Side-chain changes in a minibinder against an AAA-ATPase

The target is an AAA-ATPase, possibly a single domain of the full protein.

Target sequence: MTNLPKAYNELVSLLLTEDDRVKFEWAIGAVFNGGPPNIVIIHGGAGSGKSTLLNIVRKVLMAPTRVNYAPRVVFQHDGYFETDQDTYVFAANNNPDNGFEPGAIHIFTTGDRVPVNKHYVLMEQINSEIAPVAEHCIDVYRNNDFQENNR

The binder is a helical minibinder of 90 residues.

Starting sequence: HMSKKERKKLKKLREGFEDLLEEMEEAKEQGSGEDPQEMVIEFLQEFDADEDILQMFQDDLQEVQENNPNFDPKNYDHMMFFIEAFLDRL

Here is the predicted structure of the unmutated complex.
């Protein structure tokens, strides 16, 4: 029996629309399943939750799951910089002029600010939910053909 | 627009906090006995952070402490959760 990811659901629902949340979860699942896409860019201004979303990715990818796959993953906080095609990239971008990267999944925060105390509390609670979140993302990837449906 | 120098300095600050988080995780796993509050203070002193960023860090930490009576700045997990929330402000 796994715990429901209540704190995770609350935080990501504040930071992302339902459509962009599916992209976010699908992108994490791609890493676990070893599939495309390999470039994810999260857009938003300061205080919009970009670093929080990247930290969630980092925590989830470290979780013990049934999938034993460890690709190269990098996190970029100052916009996207080109890497090789064998590396998964999760990048945060606050510069609207840095918009387009072909083949990347683009995720946009809602722009709603989350007060620092609520951030802290949710991050504390999310730490006990990491494994269920990882398993959820694996399932999202396996059960969806997101790229074809979102062309 | 921020200058190239300002962007480079901010990038290095974010990278420094990420390194600090890794150091805290290692210290916790090794049972080193280091004080995570002192680790943060030493990092901020060495980094020569902008006064505005230092004030924002102090104000945010005070808000978290006031609203979370169980918050312990000597607890690695508590301090790391705060730093993670703070990083989003940069």
């Amino acid at each position: 029996m796994t715990n429901l990811p209540k704190a995770y659901n609350e935080l990501v629902s504040l930071l992302l629309t339902e459509d962009d949340r599916v992209k976010f979860e699908w992108a994490i699942g791609a890493v676990f399943n070893g599939g495309p896409p390999n470039i994810v860019i999260i857009h938003g201004g300061a205080g919009s939750g970009k670093s929080t979303l990247l930290n969630i990715v980092r925590k989830v990818l470290m979780a013990p799951t049934r999938v034993n796959y460890a690709p190269r993953v990098v996190f970029q906080h100052d916009g996207y910089f080109e890497t090789d095609q064998d590396t998964y990239v999760f990048a945060a971008n606050n510069n609207p002029d840095n918009g387009f990267e072909p083949g990347a999944i683009h995720i946009f925060t809602t722009g709603d600010r989350v007060p620092v105390n609520k951030h802290y509390v949710l991050m504390e609670q999310i730490n006990s939910e990491i494994a269920p979140v990882a398993e959820h993302c694996i399932d999202v990837y396996r059960n969806n053909d997101f790229q074809e449906n979102n062309r | 627009h921020m200058s190239k120098k300002e962007r480079k300095k901010l990038k290095k600050l974010r990278e420094g906090f990420e390194d600090l988080l890794e150091e805290m995780e290692e210290a916790k796993e090794q049972g080193s006995g280091e004080d995570p509050q002192e680790m943060v203070i030493e990092f901020l002193q060495e980094f020569d952070a902008d006064e505005d960023i230092l004030q924002m860090f102090q104000d945010d930490l005070q808000e978290v402490q006031e609203n979370n009576p169980n918050f312990d700045p000597k607890n690695y997990d508590h301090m790391m959760f705060f730093i993670e929330a703070f990083l989003d402000r940069l």

The site on the target comprises a glycine-rich loop and the helix after it (Ala46 to Lys59), a strand and loop around His77, and a helix running from Val116 to Asn127. All structures and binding effects here are model predictions, and experiments might show otherwise. Each design makes one change in the binder and is compared with the parent sequence, the best found up to that point.

The first design makes Tyr76Phe in helix 4, where the tyrosine has no lasting contact with the target. Predicted binding is essentially unchanged. Phenylalanine also stays clear of the target, so the hydroxyl seems dispensable.

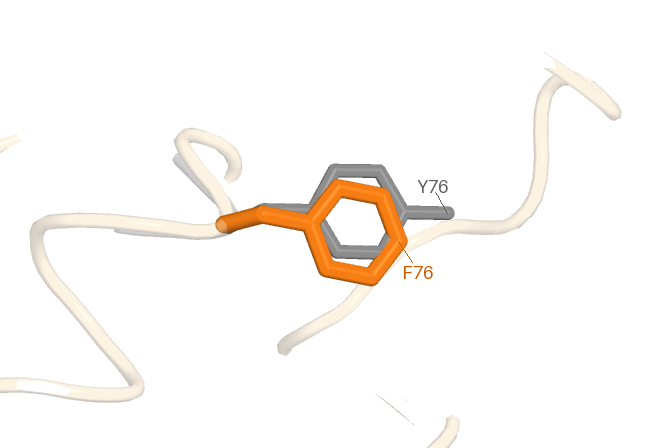
Tyr76Phe, with the old side chain gray and the new one orange; target residues, blue in later views, are too distant to be drawn. Each close-up shows one of several predicted models, with close polar atoms joined by dashes; the text counts only contacts that most of the models share.

Arg14Lys changes a helix 1 residue that rests against target His77. Introducing it is expected to leave binding intact. Lysine only grazes His77, while binder Glu84 gains target Asn55 and binder Val64 loses target Val116. Arginine's reach apparently matters little in this parent.

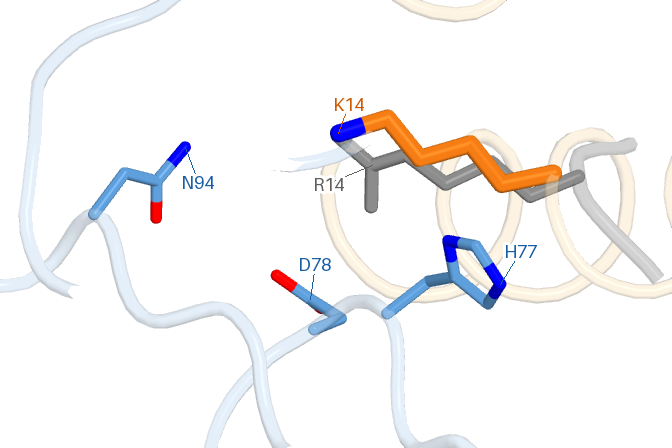
Arg14Lys with target His77, Asp78 and Asn94.

Val64Ala shortens a helix 3 side chain lying against target Val116 and Tyr120. With it installed, the design is predicted to be a far inferior binder. It cannot be placed reliably on the target, plausibly because alanine leaves a hydrophobic patch uncovered.

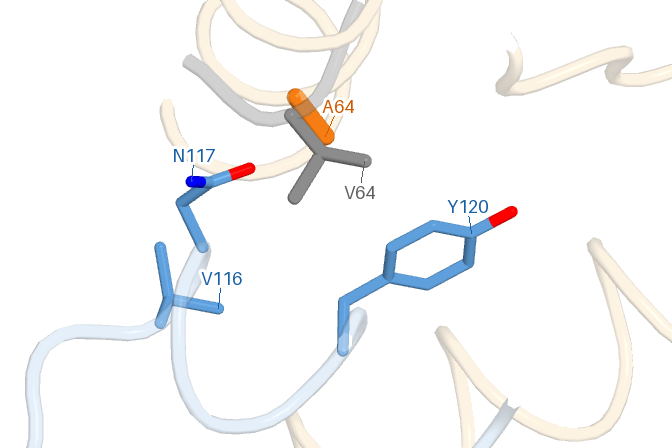
Val64Ala, laid onto the parent's pose, with target Val116, Asn117 and Tyr120.

Glu63Arg reverses the charge of the neighboring helix 3 residue, which touches target Val116. The change appears to impair modelled binding. No dependable arrangement emerges, and the original contact does not explain why.

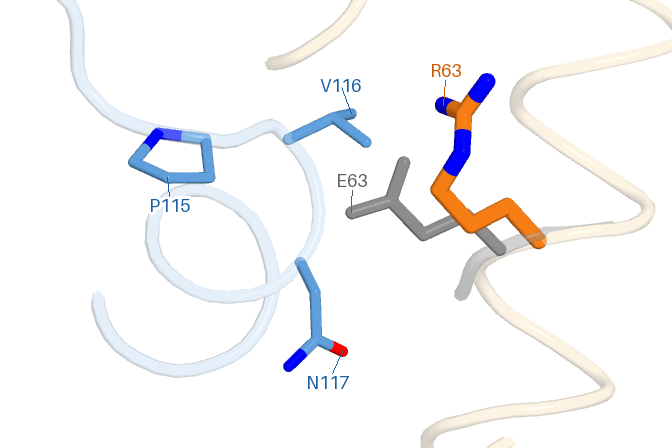
Glu63Arg, laid onto the parent's pose, with target Pro115, Val116 and Asn117.

Next is Ala85Val, where the helix 4 alanine meets target His119. The prediction is enhanced binding, and this design becomes the parent sequence. Valine touches both His119 and target Tyr120, probably filling space that alanine leaves open. Binder Phe81 gains target Met123 but loses Asn127, and binder Asp88 gains a hydrogen bond to target Asn55. Binder Glu18 gives up its hydrogen bond to target His77.

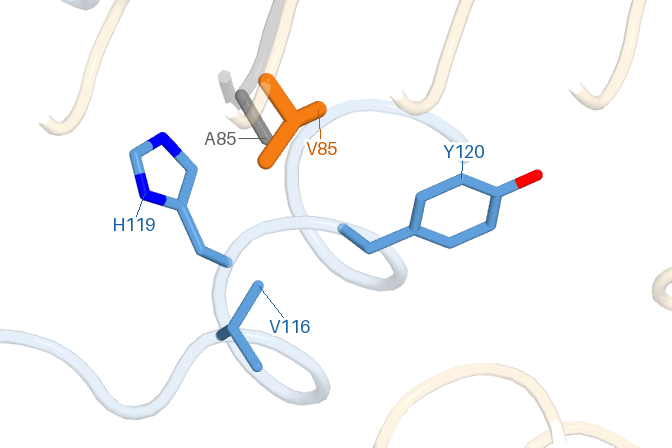
Ala85Val with target Val116, His119 and Tyr120.

Val64Ala is now made in the new parent, where Val64 still contacts target Val116 and Tyr120. Computed binding is greatly reduced. The placement is again uncertain, suggesting that added bulk at position 85 cannot replace bulk at 64.

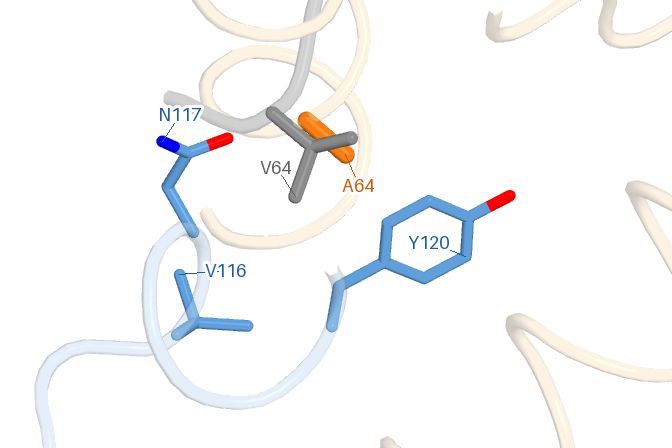
Val64Ala with target Val116, Asn117 and Tyr120.

Arg89Asn alters a helix 4 residue that hydrogen-bonds to the backbone of target Val114 and lies along Val116 and His119, close to the like charge of target Arg113. Introducing it is predicted to lower binding sharply. No reliable complex results. Asparagine removes the charge opposition but is probably too short to preserve arginine's contacts.

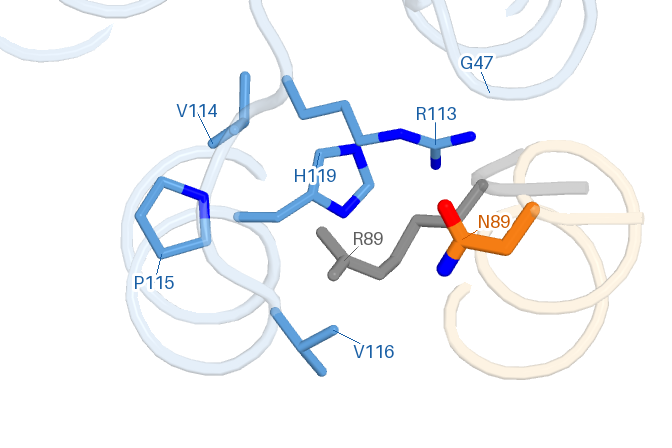
Arg89Asn with target Arg113, Val114, Val116 and His119.

Asp88Asn neutralizes a helix 4 residue that touches target Ser51 and Thr52 and hydrogen-bonds to Asn55. The resulting design is modelled as an equivalent binder. Asparagine stays against the same residues without that hydrogen bond, so shape may matter more than charge in this parent.

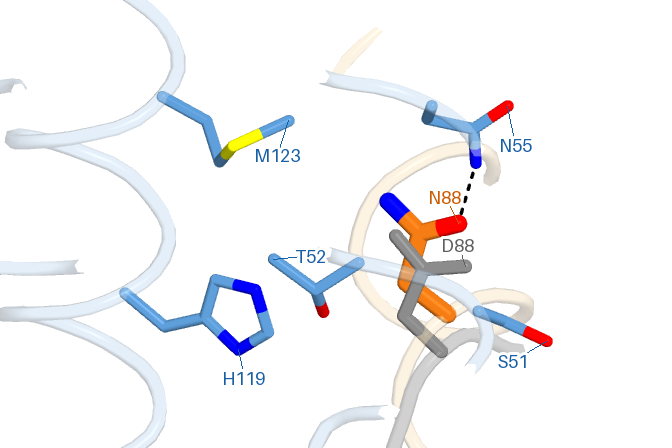
Asp88Asn with target Ser51, Thr52 and Asn55.

Arg89Asp puts an acid near target Arg113, replacing the arginine that contacts target Val114, Val116 and His119. It appears to impair predicted binding. Aspartate hydrogen-bonds to His119 but loses the other contacts, and binder Phe82 leaves target Tyr120. The opposite charge seemingly cannot make up for the lost reach.

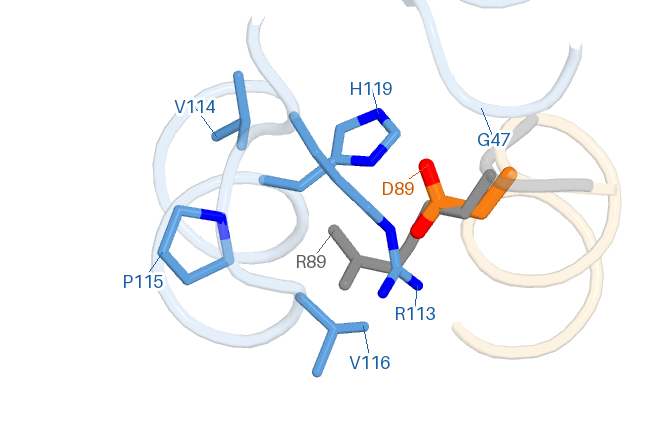
Arg89Asp with target Arg113, Val114, Val116 and His119.

Arg89Lys keeps the positive charge at the position facing target Val114, Val116 and His119. The prediction is much weaker binding, with no trustworthy placement. Since asparagine, aspartate and lysine all fall short, the likely requirement is arginine's flat, hydrogen-bonding guanidinium group at the end of a long side chain.

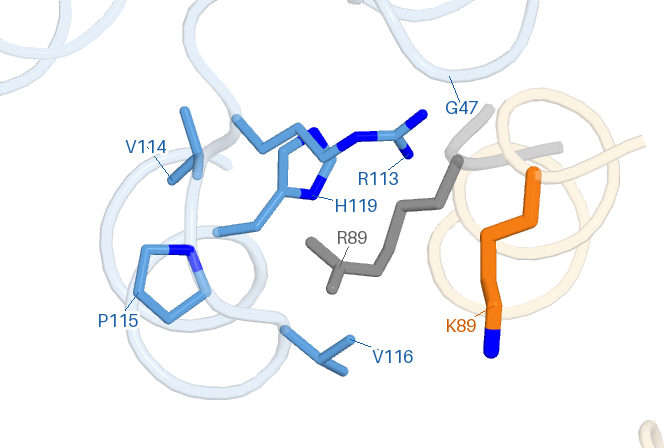
Arg89Lys with target Arg113, Val114, Val116 and His119.

Lys11Arg exchanges basic residues in helix 1, where lysine touches target Asp78. Modelled binding is about the same. Arginine keeps the contact, and either positive side chain seems to suit this acidic neighbor.

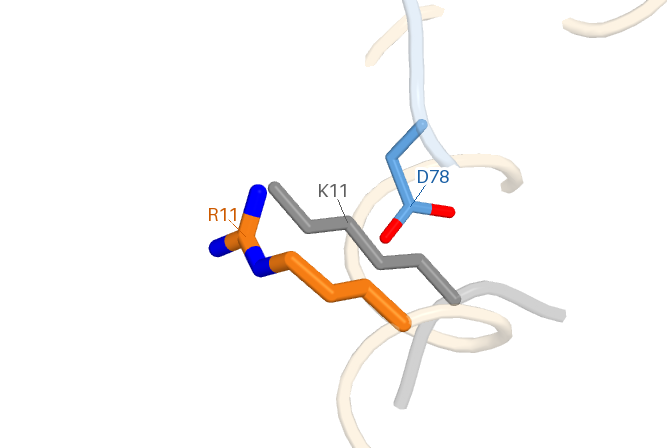
Lys11Arg with target Asp78.

Asn68Tyr enlarges a residue in the loop after helix 3 that only brushes target Asn117, Tyr120 and Val121. Introducing it is expected to lower binding substantially. The binder finds no well-defined position. The ring may crowd the target helix or disturb the loop, but the contacts do not settle this.

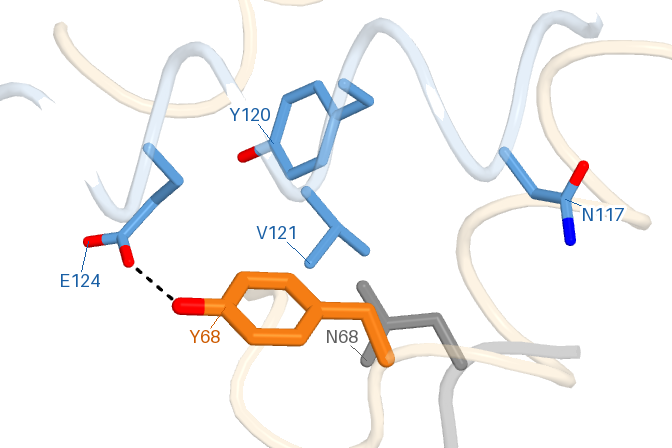
Asn68Tyr with target Asn117, Tyr120 and Val121.

Glu18Phe replaces a helix 1 residue that has no persistent target contact in this parent. With it installed, the design is predicted to be a superior binder and becomes the parent sequence. Phenylalanine settles against target His77, probably offering a better surface for that ring than a flexible acid does. Binder Glu84 also regains a salt bridge to target Lys59, although binder Asp88 slips from target Ser51 and Thr52.

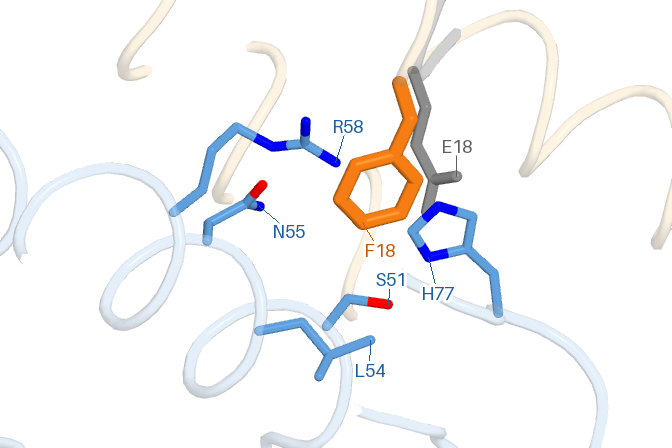
Glu18Phe, with the earlier binder laid onto the new pose, near target Leu54, Asn55, Arg58 and His77.

Glu15Tyr places another ring on helix 1, where the glutamate makes no regular target contact. It appears to have no real effect on computed binding. Tyrosine touches target Gln76 and His77 and hydrogen-bonds to the His77 backbone, so added contacts need not bring a predicted gain.

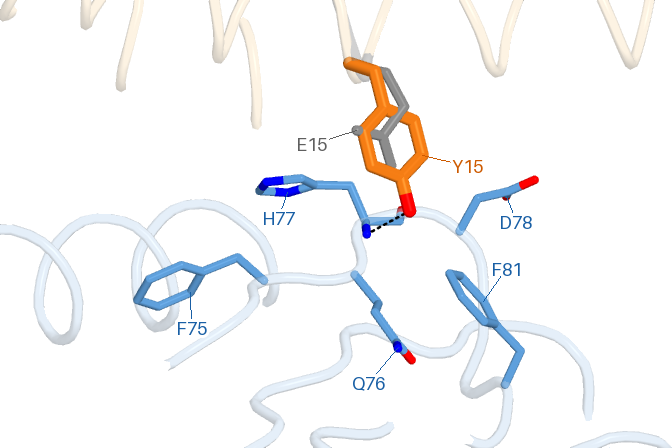
Glu15Tyr with target Phe75, Gln76, His77 and Asp78.

Val64Ile adds a carbon to the helix 3 valine, which now contacts only target Tyr120. The prediction is reduced binding. Isoleucine also reaches target Val116 and Asn117, but binder Phe81 loses target Asn127, binder Phe82 loses target Tyr120, and the Glu84 salt bridge breaks. The extra bulk may displace helix 4, and together with the alanine results this suggests a narrow tolerance for size.

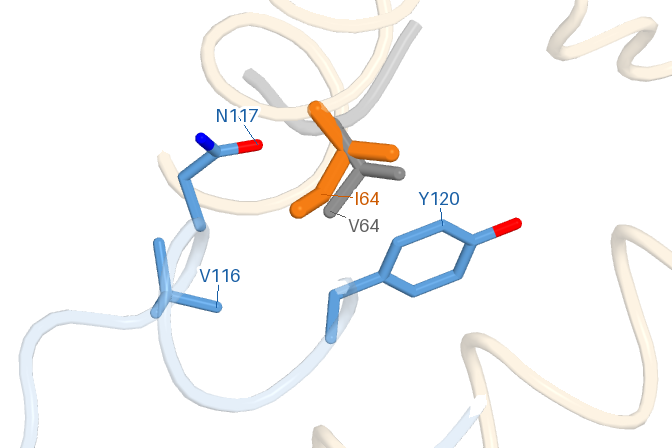
Val64Ile with target Val116, Asn117 and Tyr120.

Lys11Glu reverses the charge of the helix 1 residue touching target Asp78. Predicted binding is reduced. Like charges now face each other, the binder shifts, and its Phe18 leaves target His77. Repulsion is the likely cause, consistent with the tolerance for arginine.

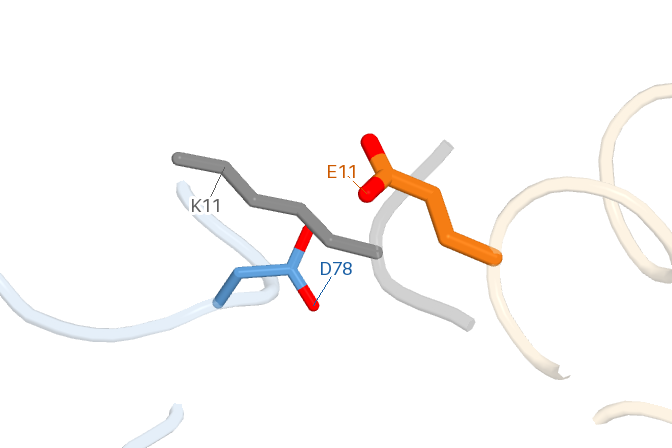
Lys11Glu with target Asp78.

Phe81Met replaces a helix 4 ring lying across target Tyr120, Glu124 and Asn127. Introducing it should leave modelled binding intact. Methionine keeps Tyr120 and reaches target Met123 in place of the others, suggesting that a large hydrophobic side chain suffices.

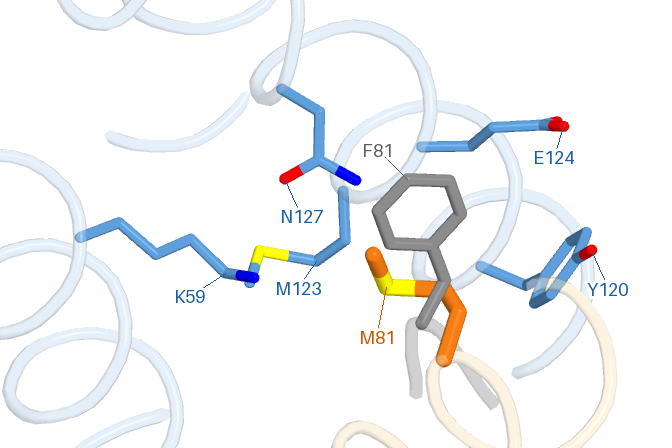
Phe81Met with target Tyr120, Met123, Glu124 and Asn127.

Leu87Gln changes a helix 4 residue in only faint contact with target Ser51 and Asn55. With it installed, the design is predicted to be a far superior binder and is carried forward. Glutamine rests against Ser51 and hydrogen-bonds to Asn55, so an amide probably suits this polar surface better than leucine does. Helix 1 also rearranges: binder Arg14 and Glu15 engage target His77 as Phe18 leaves it.

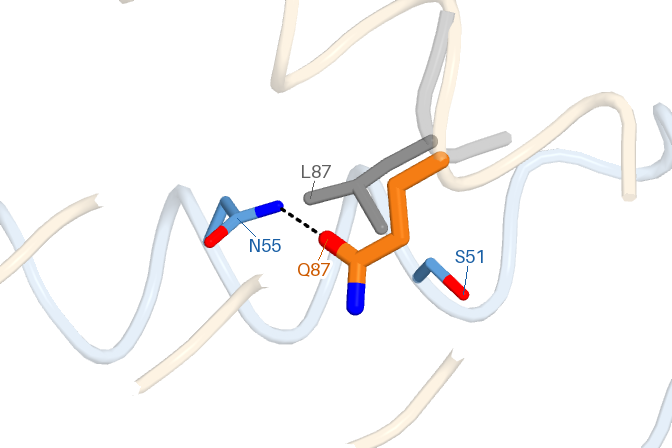
Leu87Gln with target Ser51 and Asn55.

The best design overall is Glu18Phe+Ala85Val+Leu87Gln. It has a confidently modelled interface and is predicted to bind far better than the starting sequence.

Final sequence: HMSKKERKKLKKLREGFFDLLEEMEEAKEQGSGEDPQEMVIEFLQEFDADEDILQMFQDDLQEVQENNPNFDPKNYDHMMFFIEVFQDRL

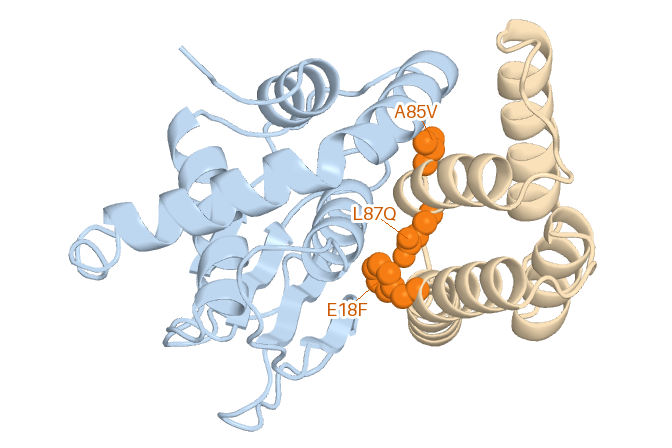
The final complex, with the target pale blue, the binder pale orange and the changed side chains as orange spheres.

The predictions favor a binder that covers target Tyr120 and its neighbors with closely fitted hydrophobic side chains: valine at binder positions 64 and 85, and phenylalanine or methionine at 81, accompanied by Phe71 and Phe82. They favor arginine at 89 beside target Val116, and glutamine at 87 against target Ser51 and Asn55. In the final model, binder Asp88 hydrogen-bonds to the backbone of target Gly47 to Thr52, though asparagine was tolerated in an earlier parent, and binder Glu84 forms salt bridges with target Arg58 and Lys59. On helix 1, the predictions favor a basic residue at 11 near target Asp78 and phenylalanine at 18, which ends up against target Leu54, Asn55 and Phe75. They disfavor shrinking or enlarging Val64, replacing Arg89 even with lysine, and placing glutamate at 11, arginine at 63 or tyrosine at 68.